The binder, a nanobody, covered a patch of strands and adjoining loops on an outer membrane protein beta-barrel domain-containing protein from Flavobacteriaceae. This surface mixed aromatic and aliphatic side chains with acidic and other polar ones. All structures and outcomes described here were computed, and none was measured in an assay.

Target sequence: MKSKLYWILILALALNLNAQESKFDIEANFPIAIGDNFLGDNHNGIIDLGINYRFLQKEILNLGVSANFGFFKNTKSGATDQNQLFDVKTIPIQPRLFAEFNIPNLEKLRPQVGIGYSILIFNADWADNRDDELPADIDDSEEGFNFNLGIAYDLSEKFFLQAQYDFVKIRVENGVPDISYNTNINILKFGIGYKL

Starting nanobody: QVQLQESGGGLVQAGGSLRLSCAASGRTDRLLAMAWFRQTPGKEREFVAAILLNPVSTLYADSVKGRLTISRGNAKNTVSLQMNVLKPDDTAVYYCAAYRYLRGDVFSYWGQGTQVTVSS

Co-folded model of the target and the binder:
């Protein structure tokens, strides 16, 4: 009881410190991997969560940093009964620096552009036919440059809709051929944000 | 690619034992696991046992649990299937499989199979 109250007080203090001119918002998106590439061909998007922080807010331009955390599940692993041994997931982590534009006479509409980095974490575990006594947790990762385009539409003072496009250029390793199928990833995101 | 060579099959009487071995060669980087499957003519291939290579972890079909043991072999990228108290129902072609993990995909590779025959 007392330790939980202590954490509540720490959280309350942190929220007061964030009540200044700087603005945070959070977002939840449905991510869709598209195009003829390894992610688009083999993965279904489940959810993408993000946080944004604007450190500079001017009449026509806002600057900020953001991070997004995605979750994709592979639905085409090997496409044989034997590959039912494994369940595979892809988790993008995407830190970005972004610019957001306030258009005169269109204040509800906020175009965005960003650059950053994407870290794709790949995880494999035993699938449904496994013995639950046997842990399996195999991790791997690849990473690369991230370019982002977006547009937000304010529904109210607190809520906005958005569409985002991420281009990721992966630096391939471990004998993977350096071709666009393996390096060029495209993700569409559609979601809702909440201004804190 | 990954090439697999099975060995150790043969004819044995019911209640007997056999030890199958499988060695993987070629592109063996990022091997995740190796497994044994078996197939009786006219039936679909069925799972027998699997082993993760690092860290070691095993999985068995219910029909073979307690009688068959999968383990890493002495040589690199080698697995063994110790088969005890064999029954005529264990008669099948036994296939070794290897699984290579890359970029959120698991690729499967298969051996030619080795015949196990358990006589009454």

Residues are numbered sequentially along each chain, not by an antibody scheme. The starting design, which served as the first lead, contacted the target through its three binding loops (CDR1 to CDR3) and its framework. Each mutant was made from the current lead and compared with it.

The first mutant changed I to P at position 51, a CDR2 residue that only grazed the target's W126. It underperformed in silico and was dropped. No reliable binding pose emerged, possibly because proline, which constrains the backbone and lacks an amide hydrogen, distorted the base of the loop.

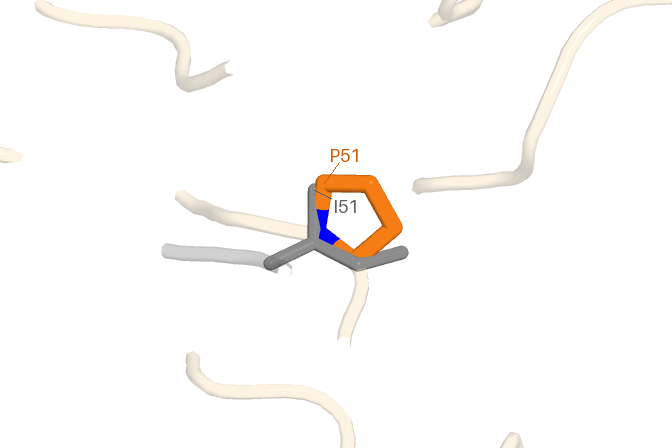
I to P at position 51, with no target residue near enough to draw; close-ups show old side chains in gray, new ones in orange and target residues in blue. The close-ups each come from a single predicted structure, whose polar contacts are dashed; some don't hold up in repeat predictions, and the text doesn't count them.

The next mutant combined S to W at position 57 in CDR2 with G to S at position 104 in CDR3. S57 had brushed the target's W126, L134 and P135, and the G104 backbone had hydrogen-bonded to target N74. Computed binding went down, and neither replacement was kept. The mutant could not be placed with confidence; added bulk at either position may have been responsible.

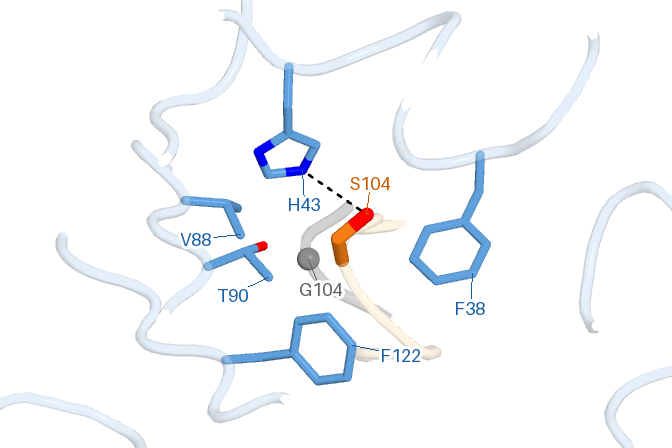
G to S at position 104, with target F38, H43, V88, T90 and F122.

Y to L at position 101 replaced a CDR3 tyrosine that lay against target V88, F122, A124 and I138 and hydrogen-bonded to the target backbone at F122 and N123. This mutant was expected to be a much stronger binder and became the current lead. Leucine gave up the hydrogen bonds but kept the nonpolar contacts and reached target D140. Elsewhere, binder L32, D105 and W110 gained contacts with target A124, N42 and D81, respectively, while others with target N174 and V176 were lost. The smaller side chain probably let the binder settle more closely onto this hydrophobic patch.

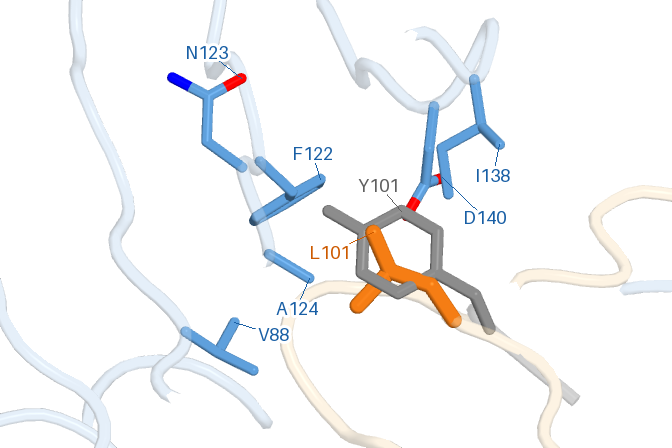
Y to L at position 101, with target V88, F122, N123, A124, I138 and D140.

In CDR2, L to K at position 52 altered a residue resting on the target's F86 and W126. The predicted effect was negative, so leucine stayed. Lysine retained W126 and formed a salt bridge with target D125, but binder L101, G104 and W110 lost their respective contacts with target V88, N74 and D81. The new charge pair apparently did not make up for these losses.

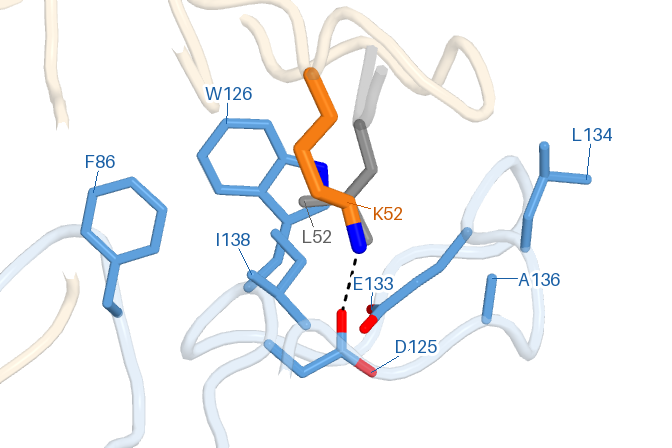
L to K at position 52, with target residues including F86, D125 and W126.

L to F at position 32 in CDR1 was paired with R to L at position 103 in CDR3. L32 had touched target F86, A124 and I138. R103 had lain against target F38, E142, V176 and N182, with a salt bridge to E142 and hydrogen bonds to D140 and N182. The pair outperformed the current lead in silico, and both replacements were carried forward. F32 kept the same partners, while L103 lost the polar bonds but preserved the packing and added target F122. The binder's G104 backbone also gained a hydrogen bond to target H43. Better nonpolar packing was a plausible cause, although neither replacement could be credited alone.

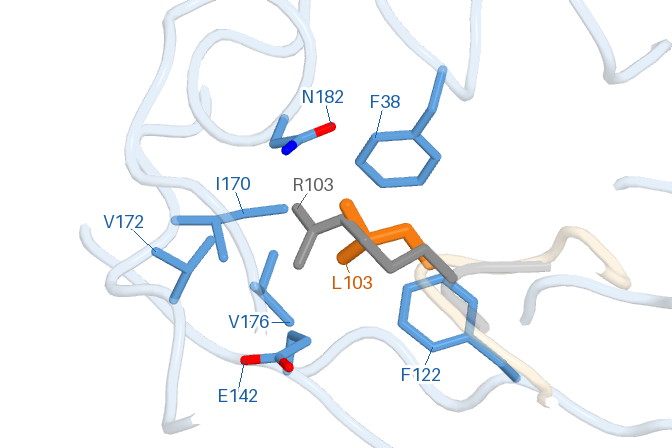
R to L at position 103, with target residues including F38, F122, E142, V176 and N182.

D to T at position 29 changed a CDR1 residue in marginal contact with target N174. Computed binding was essentially unchanged, and the current lead stood. Threonine made the same glancing contact, suggesting that this position contributed little.

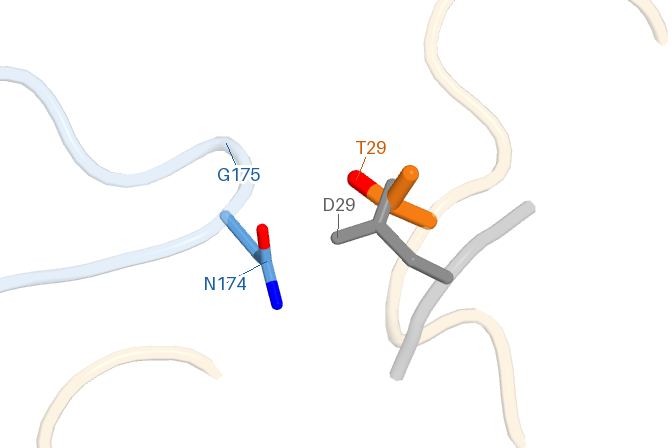
D to T at position 29, beside target N174 and G175.

S to N at position 108 involved a CDR3 serine that skimmed target T80 and D81. The predicted effect was neutral, and the replacement was not adopted. Asparagine only brushed target N83, probably too lightly to matter.

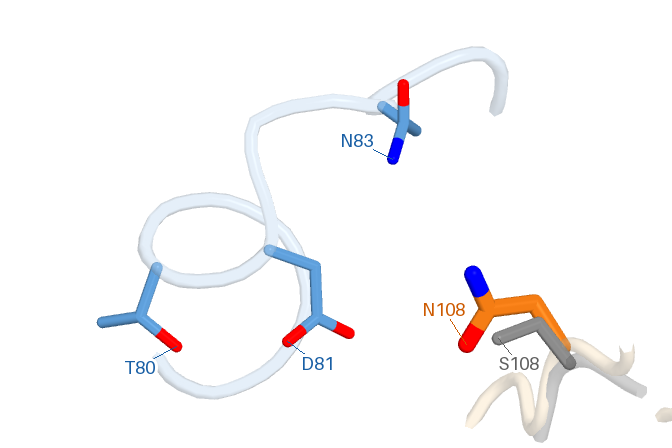
S to N at position 108, near target T80, D81 and N83.

F to Y at position 32 added a hydroxyl to the ring that sat against target F86, A124 and I138. This was expected to reduce affinity, and phenylalanine was retained. Both Y32 and binder L101 lost contact with target A124, and the hydrogen bond from binder G104 to target H43 disappeared. The site seemed to have little room for an added polar group.

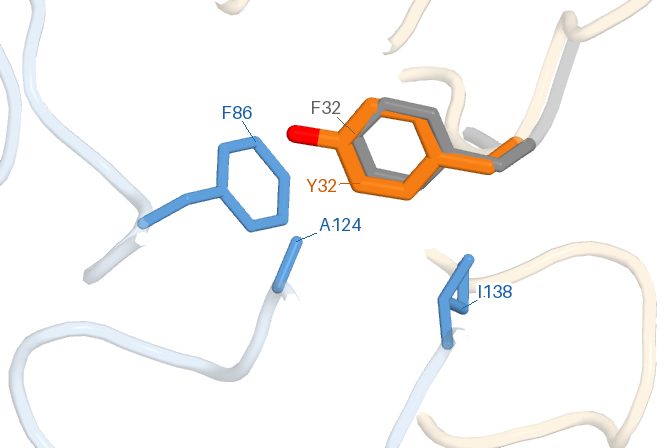
F to Y at position 32, with target F86, A124 and I138.

L to D at position 103 replaced the leucine lodged among target F38, F122, E142, V176 and N182. Computed binding fell sharply, and the mutant was discarded. No dependable pose was found. A carboxylate would probably be poorly accommodated among these nonpolar side chains and repelled by E142.

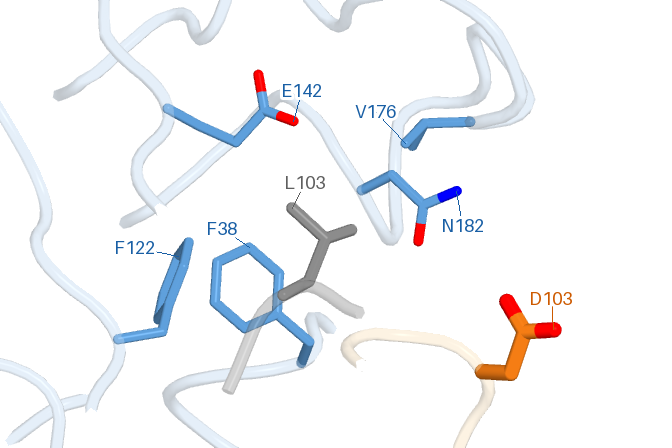
L to D at position 103, laid onto the earlier design's pose, with target F38, F122, E142, V176 and N182.

L to K at position 52 was then made in the lead carrying F32 and L103, where L52 touched target W126, A136 and I138. The replacement was expected to enhance affinity, and this mutant became the current lead. Lysine stayed against W126, hydrogen-bonded to the backbone of target A124 and formed a salt bridge with target D139 instead of D125. Binder L101 regained target V88 and also reached D139. The same replacement had underperformed earlier, so the intervening changes may have positioned the lysine to find better partners.

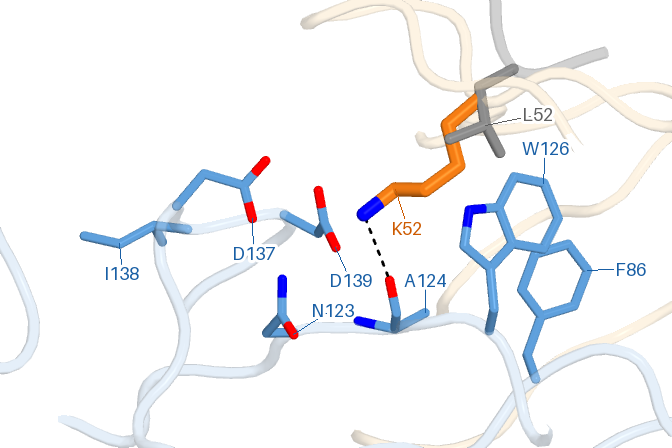
L to K at position 52, with target residues including A124, W126 and D139.

K to F at position 52 exchanged that lysine, with its links to target A124, W126 and D139, for an aromatic residue. The mutant performed about as well in silico, and lysine remained. Phenylalanine spread across target F86, A124 to W126 and A136 to I138, and this broader packing apparently offset the lost polar bonds.

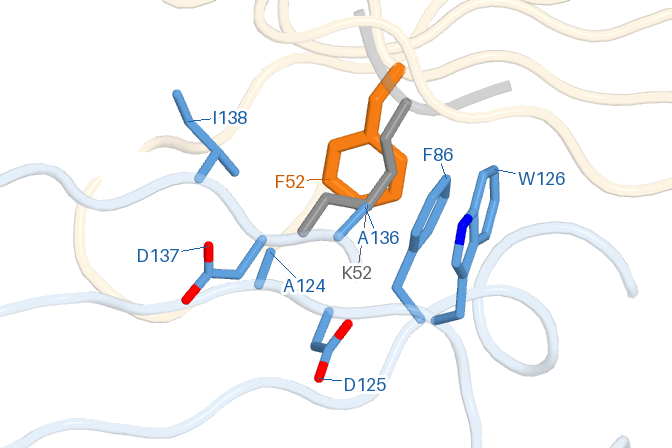
K to F at position 52, with target residues including F86, A124, W126 and I138.

Another mutant joined S to I at position 57 with Y to S at position 99 in CDR3. S57 had both touched and hydrogen-bonded to target W126, while Y99 had covered target L85 and F86. The mutant was expected to be a much weaker binder and was set aside. Its pose was uncertain. Loss of the aromatic packing, the hydrogen bond or both could have accounted for the decline.

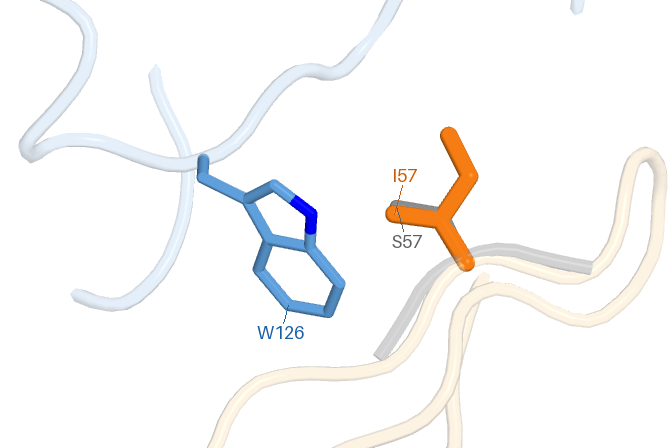
S to I at position 57, laid onto the earlier design's pose, beside target W126.

L to R at position 101 was tested together with G to E at position 104. L101 had contacted target V88, F122, A124, D139 and D140, and the G104 backbone had hydrogen-bonded to target H43 and N74. The predicted effect was strongly negative, leaving the current lead in place. Arginine hydrogen-bonded to the target's F122 backbone but packed only against D140. Glutamate lay against target F38, H43 and F122 and hydrogen-bonded to N42 and N74. Placing charges on a largely nonpolar patch likely cost more than these bonds returned, though the share of each replacement was unresolved.

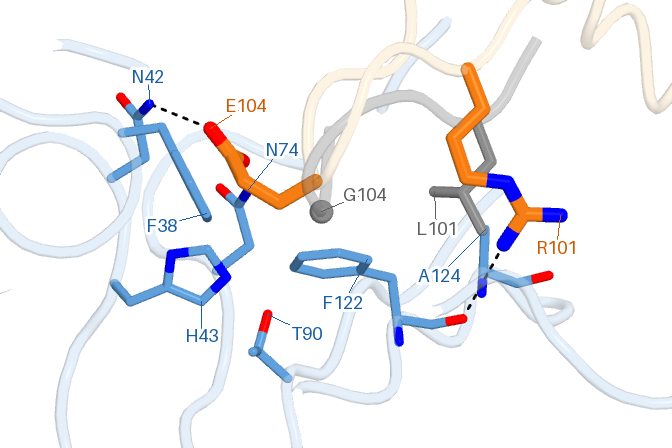
L to R at position 101 and G to E at position 104, with target residues including F38, N42, H43, N74 and F122.

P to Q at position 55 replaced a CDR2 proline that leaned on target D137. Computed binding hardly moved, and proline was kept. Glutamine only just reached D137, which suggested that close packing there was dispensable.

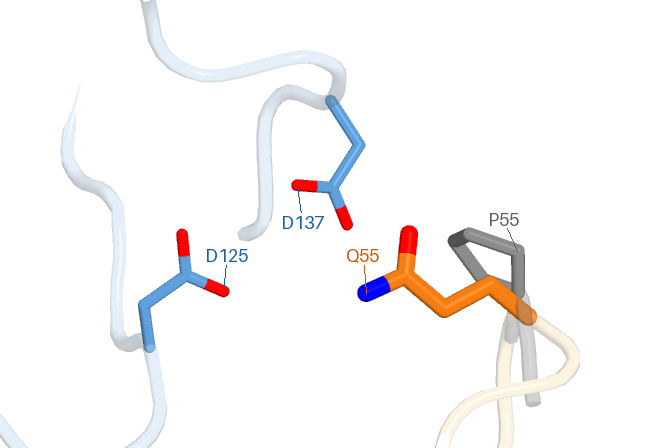
P to Q at position 55, near target D125 and D137.

L to E at position 59 changed a CDR2 leucine in contact with target W126. No appreciable change in affinity was expected, and the current lead was retained. Glutamate still lay against W126, which may explain why it was tolerated despite the nearby negative charge of target D128.

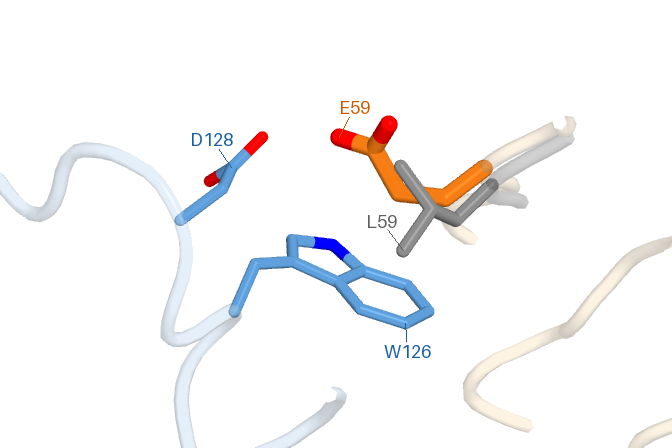
L to E at position 59, with target W126 and D128.

L to Q at position 59 put a neutral amide in place of the same leucine beside target W126. The mutant roughly matched the current lead in silico and was not taken forward. Glutamine preserved the packing and added a hydrogen bond to target D128, perhaps too exposed to water to bring a net gain.

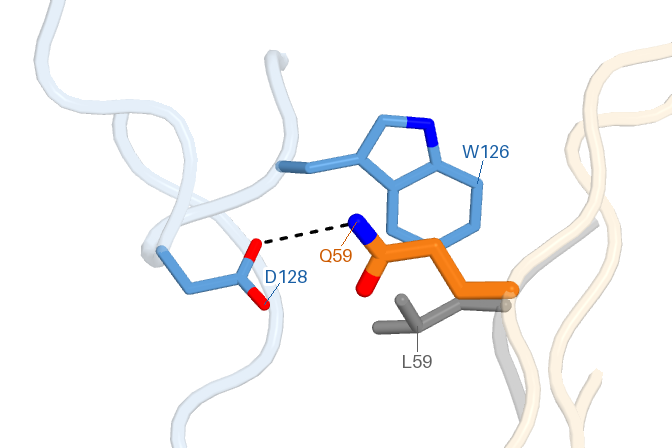
L to Q at position 59, with target W126 and D128.

P to S at position 55 again replaced the proline next to target D137. The predicted effect was negligible, and the current lead stood. Serine hydrogen-bonded to D137, apparently an even trade for the proline's packing.

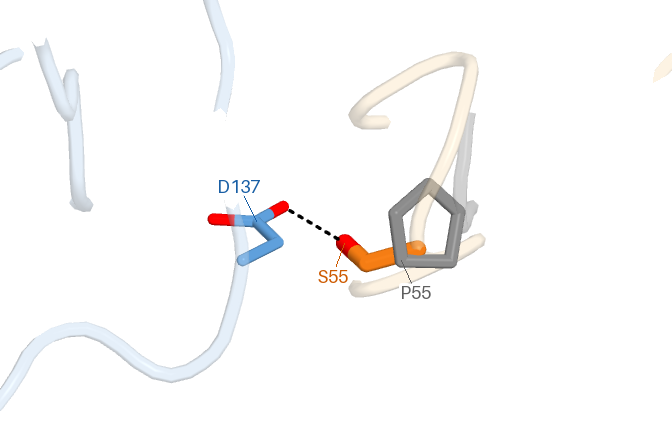
P to S at position 55, beside target D137.

L to D at position 103 was also made in the lead carrying K52, where L103 touched target F38, E142, V176 and N182. The mutant underperformed by a wide margin in silico and was rejected. Aspartate made only faint contact with N182, the binder shifted, and its K52 lost the bonds to target A124 and D139. As before, a short acidic side chain seemed unable to anchor CDR3 at this site.

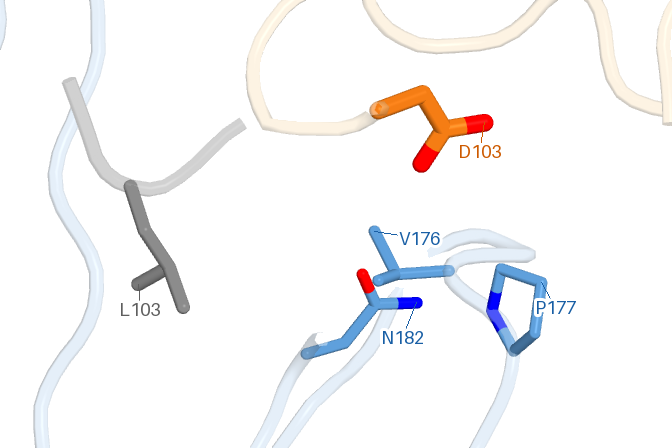
L to D at position 103, with the old binder laid onto the new pose, near target V176, P177 and N182.

The best design overall carried L to F at position 32, L to K at position 52, Y to L at position 101 and R to L at position 103. It was expected to be a much stronger binder than the starting nanobody, and its interface was modelled with confidence.

Final sequence: QVQLQESGGGLVQAGGSLRLSCAASGRTDRLFAMAWFRQTPGKEREFVAAIKLNPVSTLYADSVKGRLTISRGNAKNTVSLQMNVLKPDDTAVYYCAAYRLLLGDVFSYWGQGTQVTVSS

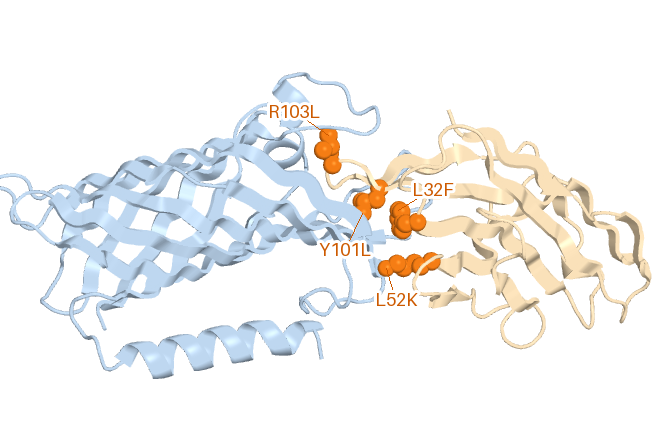
The whole final complex, with the target in pale blue, the binder in pale orange and the side chains that differ from the start as orange spheres.

Taken together, the predictions favored nonpolar side chains at the heart of the interface. In CDR3 these were leucine at position 101, against target V88, F122 and A124, and leucine at position 103, against target F38 and V176. At position 32, phenylalanine suited target F86 and A124 better than tyrosine, although F32 and L103 were only shown to improve on the original residues as a pair. Position 52 accepted either a broadly packing phenylalanine or a lysine, which helped in the setting where it reached target D139 and the A124 backbone. The replacements tried at binder positions 29, 55, 59 and 108 made little difference, even when they added hydrogen bonds.

The predictions argued against aspartate at binder position 103, tyrosine at 32 and proline at 51. On the less direct evidence of double mutants, they also favored keeping Y99 over target L85 and F86, a small polar S57 beside target W126, an uncharged residue at position 101 and glycine at position 104.